# Shaping a minibinder against an SCP2 domain

The starting design is a helical minibinder of 92 residues, set against an SCP2 domain-containing protein from Actinomycetes. All structures and effects described here are computed, not measured: each complex is predicted and then scored at its interface.

Target sequence: MPDLSVEAISRLSPSELIALIDQLEPTTDGLADIDIDEIARLIDPAKLKGDEFVRLISGLQRLSGGTVDIARMGPQTFARLISGASKGQLDEVLSRPELRALILGEIFRRMTTHLRKEKARDVNAVVHWRFSGGSGEGGYDRYETVIADGACTVNRDMANSSRVTITMPPQDFLRLITSNASAPVLFMTGKLKLRGDLPFAAGMLSMFDLPKP

Starting design: ESSQEKFRQIFRKIYLLLFERLKKKTGSSSITEEDFEKLLEKNPEAADDFFSEVFEYFFENNPDGDFDFDFDFDDLDKAIDEFIDYLIPYLD

The predicted pose of the binder on its target:
């Protein structure tokens, strides 16, 4: 039985940690006792080589849904991992549909909990988000956020007409939410595209107090 | 749609004005648009602040969002200079 204590894990190299995760099954005894957030705090993407980042995220995704779940990672730890990853590391993760869905889904879940009520108080809007390189209709992964009565909800049903539709590569979205890119710059360079209410779109990200690294 | 495309083209024109001002103030002819894009990416908060001011300016003066391509940007000249002055130390 591998030693799954935070103390033992903290002594592992990145390659040793990946190898440990690869040995585990979602049903492994003692897995439920792992504090995924504490383990994730030990990971520094800048110290990972080659494909180690995507292998680590993929391993954690494989274990998720059982006793280990990436959603249990703290919001600041999640933001730090995404912000600290290189463009190449993010491209590798986002090239895999299951990992892309995991990361995007987690970001939208966090957006619903980090709405700034004072900025959203009088807002009633449906926003459609489309991420290129996806497997959905037209090659997009799609999310709908509904902002109403000081609350934000997210769904994949896309049932409502949007006030604004925002389209971009998911890599640029991750950089944007971690304060490593500017939405106006992405717009001017053609990476972020807008349809609909442009003044509303321009102020929309300020409505969210997303955890920063 | 034509309003969104006009808006993007106006912001692209402002982007090019910034790029030319950077070259003028530094005296450098070797700075590329790619170099300038990277400079903006290193300073996303400052870029957001500047372009928020641009948004406020244009929508206060054009509430219907119908911008003219020949629009004179002289009213933004001070903001452009201040933003470029802020960015220059981050060139490398």

Three binder helices meet a largely hydrophobic surface near the target's C-terminus. From helix 1, Phe7 and Arg8 rest on the target's Phe187, Phe11 and Tyr15 cover Met188, and Gln4 reaches Arg195, Gly196 and Leu198. Helix 2 places Leu40 on the target's Val185, while Glu37 forms a salt bridge with Lys191, and Glu41 with Arg175 and Lys191. Along helix 3, Asp48 hydrogen-bonds to the target's Ser182, Phe51 lies on Pro184 and Met188, and Phe55 and Phe59 meet Ala202 and Pro199, respectively.

Throughout, residues numbered up to 92 are the binder's, and higher numbers are the target's. Each variant is made from the best design so far and compared with it.

## The surface around the target's Pro184 and Val185

Phe51Leu scores below the starting design. The phenylalanine spans the target's Pro184 and Met188, whereas the leucine variant yields no reliable model of the complex. A flat aromatic ring stacks well against proline, and a smaller aliphatic side chain probably cannot supply the same surface.

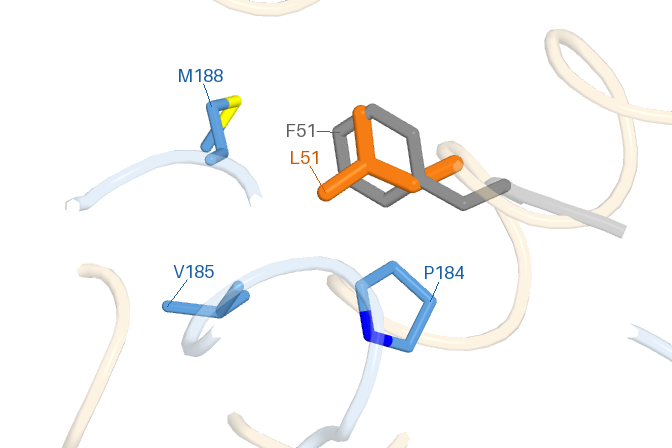
Phe51Leu beside the target's Pro184, Val185 and Met188, with the old side chain in gray, the new one in orange and target residues in blue. Dashes in these pictures mark polar contacts in a single prediction; a bond that most other predictions lack is treated as absent in the text.

Phe11Tyr + Leu40Ile leaves the score about level, and the pair is not kept. Tyr11 retains the contact with the target's Met188 and adds Pro184 and Phe187, while Ile40 only grazes the Val185 that leucine packed against. Elsewhere, Phe51 gains Val185, and Phe55 and Phe59 pick up Leu198 as Phe7 loses it. Gains and losses may cancel, but the two mutations cannot be judged separately here.

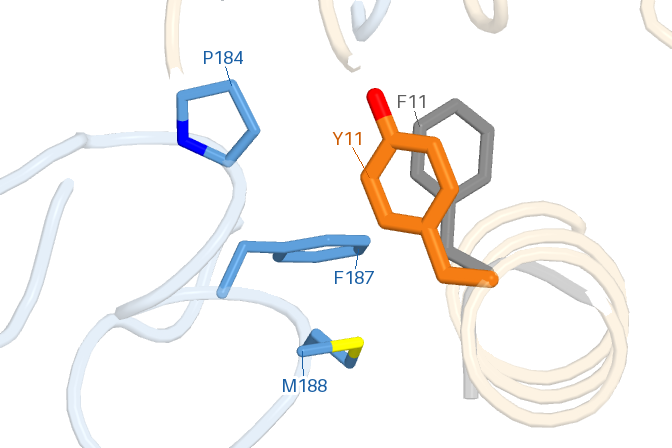
Phe11Tyr with the target's Pro184, Phe187 and Met188.

With Ala47Leu, the modelled interface deteriorates. Alanine makes only glancing contact with the target's Ser182 and Val185, and with leucine the binder can no longer be placed confidently. A light contact does not always mean spare room, and leucine may be too bulky for this gap.

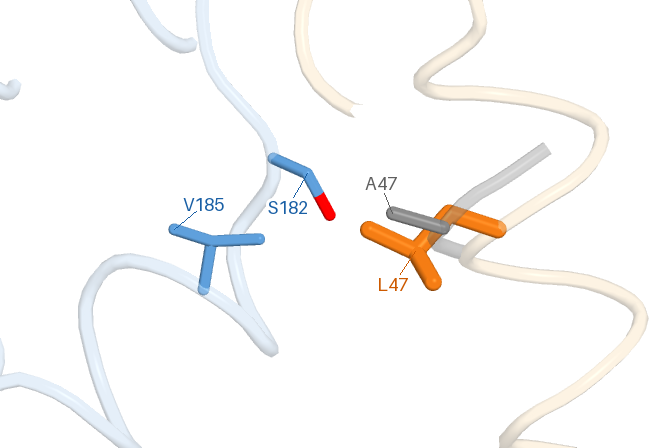
Ala47Leu next to the target's Ser182 and Val185.

Phe51Ile also scores below the starting design. Again, a well-defined contact with the target's Pro184 and Met188 gives way to an uncertain binding arrangement. Leucine and isoleucine are both hydrophobic but branch differently, so their shared result suggests that the ring's size and shape matter.

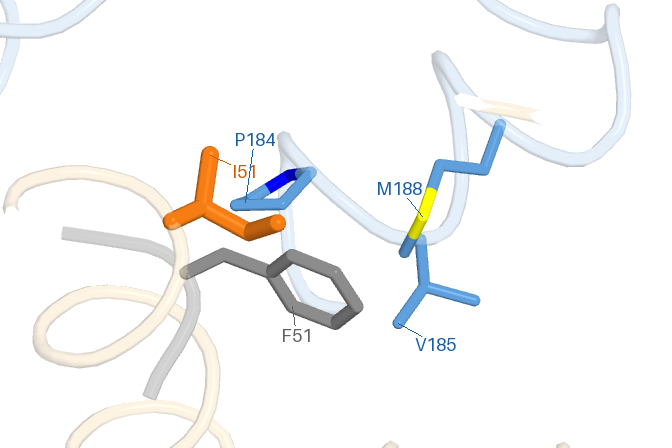
Phe51Ile with the target's Pro184, Val185 and Met188.

## The rim of the interface

Glu1Asp makes no appreciable difference and is not adopted. The binder's N-terminal glutamate has no stable partner, and aspartate merely brushes the target's Arg195, while Phe51 gains a contact with Val185. Keeping the same charge at a probably mobile chain end would be expected to change little.

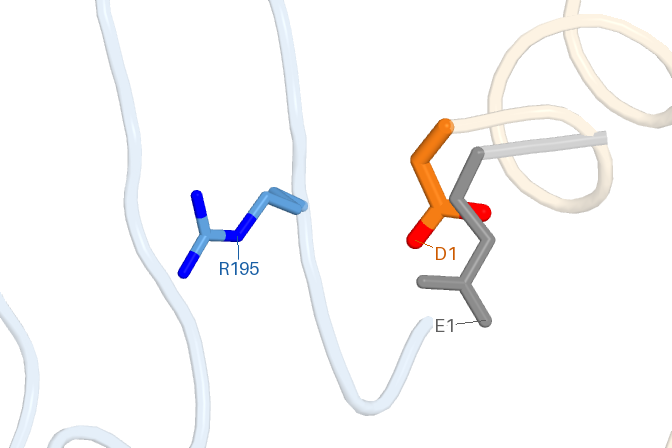
Glu1Asp near the target's Arg195.

The modelled interaction gets weaker with Arg12Pro. Arginine only skims the target's Met188, yet the proline variant has no dependable bound structure. The likely cause is the backbone: proline lacks the amide hydrogen that a helix needs, and it could distort helix 1 right beside Phe11.

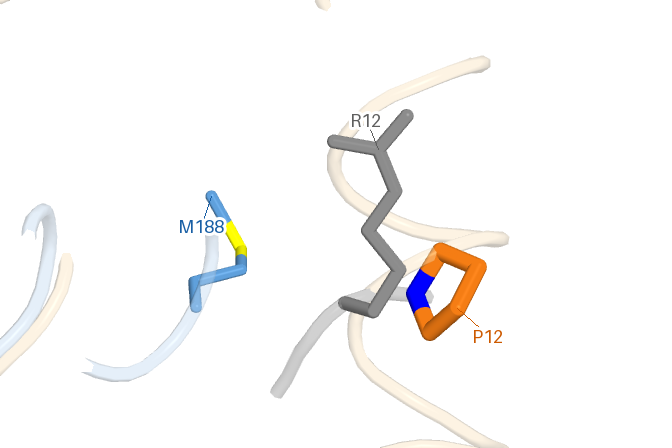
Arg12Pro and the target's Met188.

Glu41Leu scores about the same as the starting design, which stays in place. The salt bridges with the target's Arg175 and Lys191 disappear, leucine settles against Ala181, and Asp48 loses its packing against Ser182. Exposed salt bridges compete with water and often contribute little, which may be why a modest hydrophobic contact can replace them.

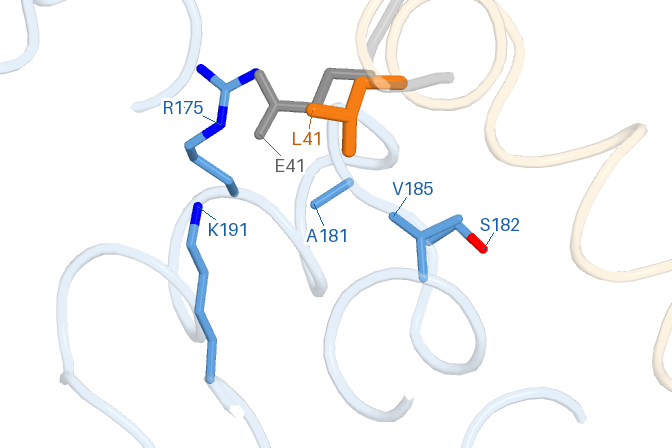
Glu41Leu among the target's Arg175, Ala181, Ser182, Val185 and Lys191.

Phe7Leu + Glu41Asn scores above the starting design and becomes the best design so far. Leu7 stays on the target's Phe187 but gives up Leu198. Asn41 trades the salt bridges for packing on Ala181 and a hydrogen bond to the backbone of Ser182. Arg8 also gains Met188, while Pro44 loses Ala181 and Asp48 loses its packing on Ser182. A short amide is well suited to pairing with a loop backbone, though either mutation could account for the gain.

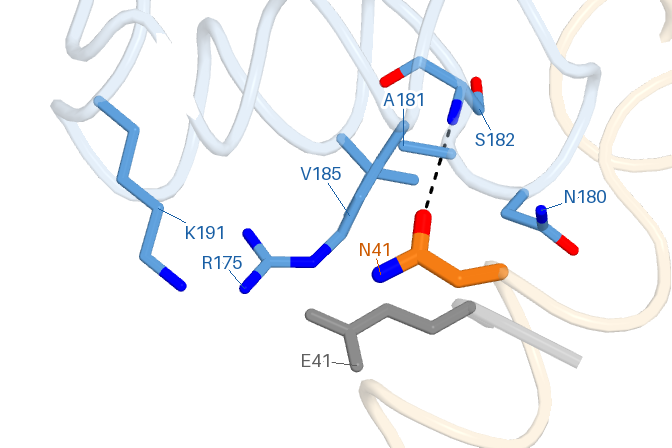
Glu41Asn with the target's Arg175, Asn180, Ala181, Ser182, Val185 and Lys191.

Adding Phe59Met improves the modelled interface, and it is carried forward too. Phenylalanine packs against the target's Pro199, whereas methionine touches it only lightly, so the contacts do not explain the improvement. One possibility is that a flexible side chain is easier to accommodate at this edge.

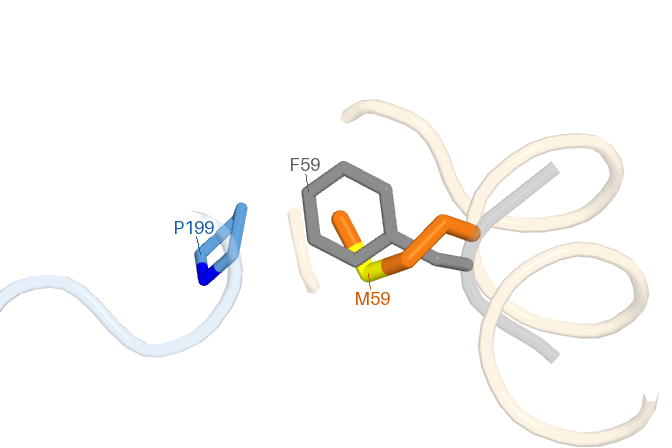
Phe59Met beside the target's Pro199.

## The face around the target's Phe187 and Met188

Arg8Ile + Phe55Leu scores far below the best design so far. In that design, Arg8 packs on the target's Phe187 and Met188 and hydrogen-bonds to the Phe187 backbone. Isoleucine has no side-chain donor and keeps only the packing on Phe187. Phe55 covers Pro199 and Ala202, but leucine hardly reaches Ala202. Leu7 also shifts from Phe187 to Leu198, which Gln4 now contacts as well. Both mutations shorten a side chain's reach, and either or both could be responsible.

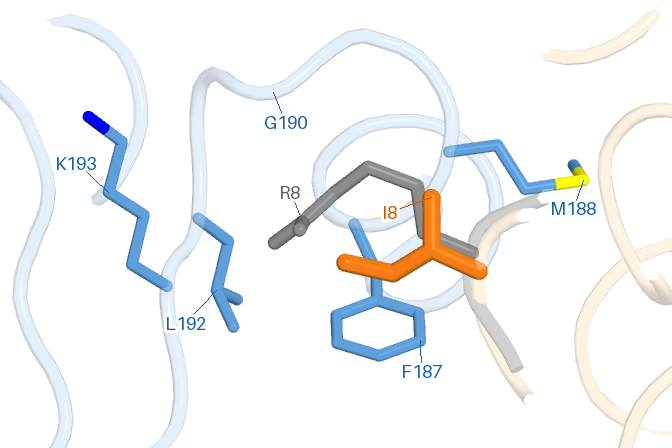
Arg8Ile with the target's Phe187, Met188, Gly190, Leu192 and Lys193.

With Leu7Val + Phe51Val, the modelled interaction gets much weaker. Val7 meets the target's Leu198 in place of Phe187, and Val51 keeps Pro184 but loses Met188. Gln4 leaves Phe187 and Leu194 for Leu198 and the Gly196 backbone, while Tyr15 gains Thr189, suggesting that helix 1 has shifted. The result fits the earlier replacements of Phe51, although Val7 may contribute. Valine is also less favorable in a helix than either original residue.

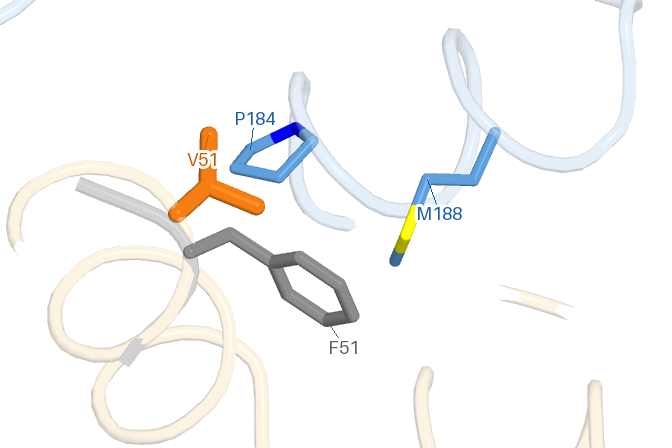
Phe51Val with the target's Pro184 and Met188.

Phe11Leu scores below the best design so far. Both side chains contact the target's Phe187 and Met188, so the identity of the partners does not account for the drop. Aromatic rings pack well against other rings and against methionine sulfur, and leucine may simply cover these residues less fully. That reading also fits the tolerated pair containing Tyr11.

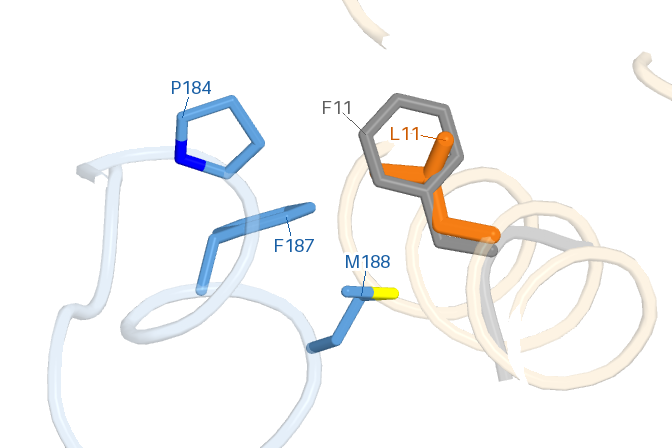
Phe11Leu against the target's Pro184, Phe187 and Met188.

## The target's Ser182 loop and the binder's periphery

The modelled interaction gets stronger with Ala47Thr, which joins the best design so far. Alanine's faint contacts become definite packing between threonine and the target's Ser182. Asn41 gains Val185 and Met59 now rests on Pro199, although Phe51 loses Met188. Set beside the earlier leucine variant, this suggests a narrow space next to a polar loop, which accepts a small, partly polar side chain better than a bulky hydrophobic one.

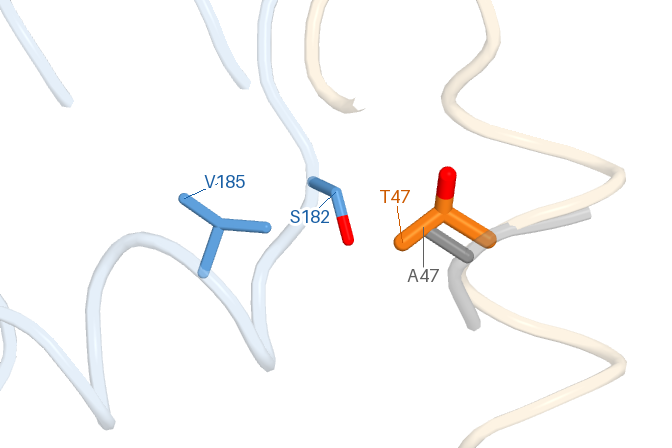
Ala47Thr beside the target's Ser182 and Val185.

Glu37Phe makes the modelled interface deteriorate. Glutamate packs on the target's Val185, and phenylalanine keeps that contact and adds Thr189, but Asn41 loses its own contact with Val185. The ring may crowd its neighbor one helical turn away, and it removes a negative charge near the target's Lys191. An added contact does not guarantee a better fit.

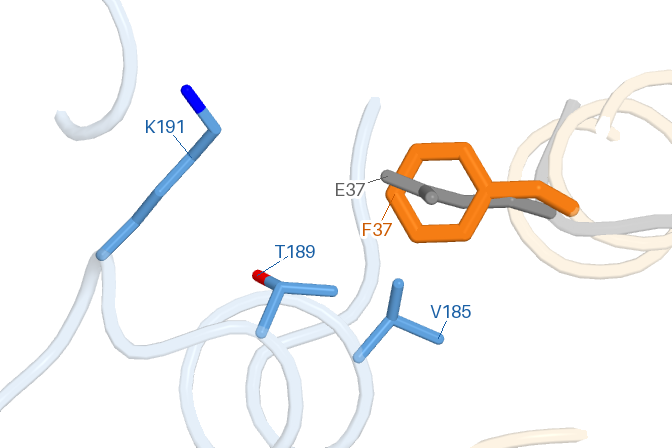
Glu37Phe with the target's Val185, Thr189 and Lys191.

Asp74Asn leaves the score essentially unchanged and is not retained. The position lies in the binder's helix 4, and neither residue makes a lasting contact with the target. Removing a charge there appears to matter little to the interface.

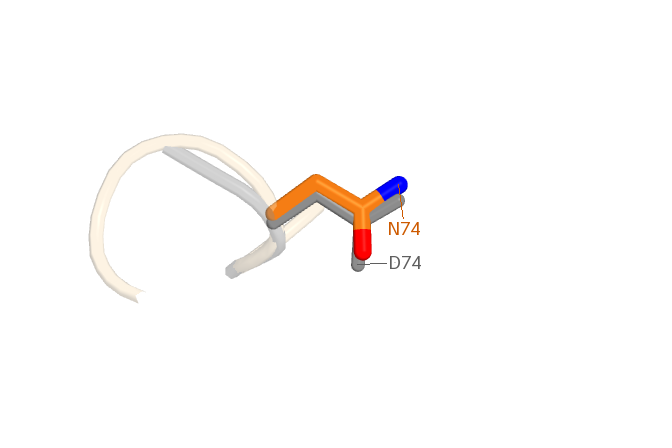
Asp74Asn, with no target residue close enough to be drawn.

Leu40Ile, this time on its own, scores far below the best design so far. Leucine's packing on the target's Val185 dwindles to a slight touch. Glu37 loses Val185, and Asn41 loses both Ala181 and its hydrogen bond to the Ser182 backbone. Isoleucine branches close to the backbone and may change how helix 2 sits. The same mutation was tolerated alongside Phe11Tyr, but that design had no Asn41 contacts to lose, and Tyr11 may have compensated.

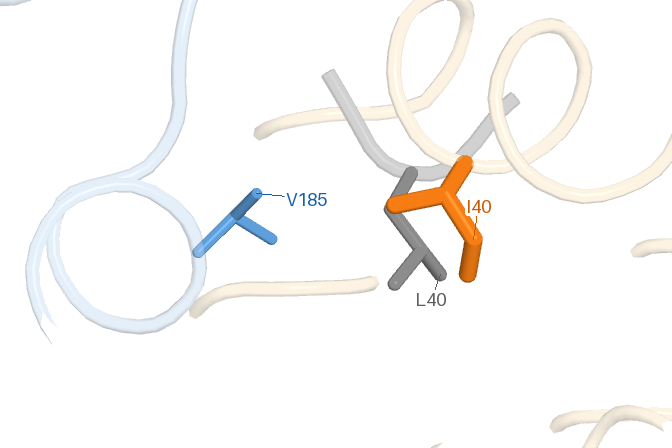
Leu40Ile and the target's Val185.

With Asn41Thr + Phe51Met, the modelled interface deteriorates sharply. Beforehand, Asn41 contacts the target's Ala181 and Val185 and bonds to the Ser182 backbone, while Phe51 lies on Pro184. Afterward, the prediction offers no convincing placement of the binder. Threonine may be too short to make asparagine's bond, and methionine lacks the ring, but their effects cannot be separated.

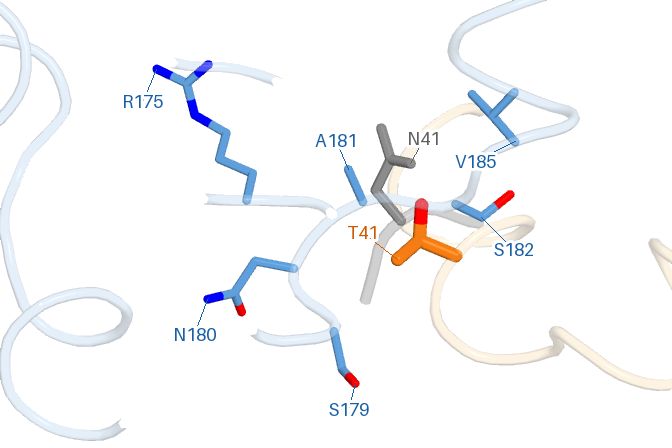
Asn41Thr among the target's Arg175, Ser179, Asn180, Ala181, Ser182 and Val185.

## The complete interface

The best design overall carries Phe7Leu + Glu41Asn + Ala47Thr + Phe59Met. It scores far above the starting design, and its interface is predicted with confidence.

Final design: ESSQEKLRQIFRKIYLLLFERLKKKTGSSSITEEDFEKLLNKNPEATDDFFSEVFEYFMENNPDGDFDFDFDFDDLDKAIDEFIDYLIPYLD

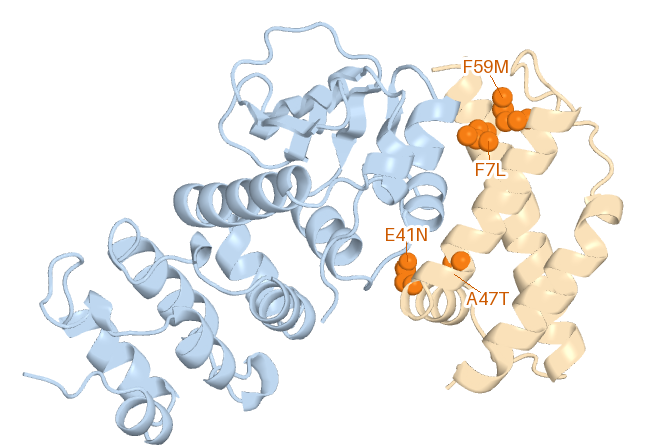
The whole final complex, with the target in pale blue, the binder in pale orange and the side chains that differ from the start as orange spheres.

The predictions favor a binder that covers the target's Pro184, Phe187 and Met188 with aromatic rings, supplied by Phe11 and Phe51 and flanked by Tyr15. Leu40 suits the target's Val185, while Phe55 and a flexible Met59 extend the hydrophobic surface to Pro199 and Ala202. Leu7 on the target's Phe187 is compatible with this arrangement, though it is never tested alone, and neither is the role of Phe55.

Around that core, the favored design hydrogen-bonds to the target's backbone: Gln4 to Leu194, Arg8 to Phe187 and Asn41 to Ser182. The target's Ser182 also takes a hydrogen bond from Asp48 and packing from a compact Thr47. Glu45 forms a salt bridge with the target's Lys212, but the original salt bridges at position 41 appear dispensable, and conservative changes at positions 1 and 74 make little difference.

The predictions argue against aliphatic replacements for the rings at positions 11 and 51, a bulky leucine at 47, phenylalanine at 37, proline within helix 1, and isoleucine at 40 once Asn41 is in place.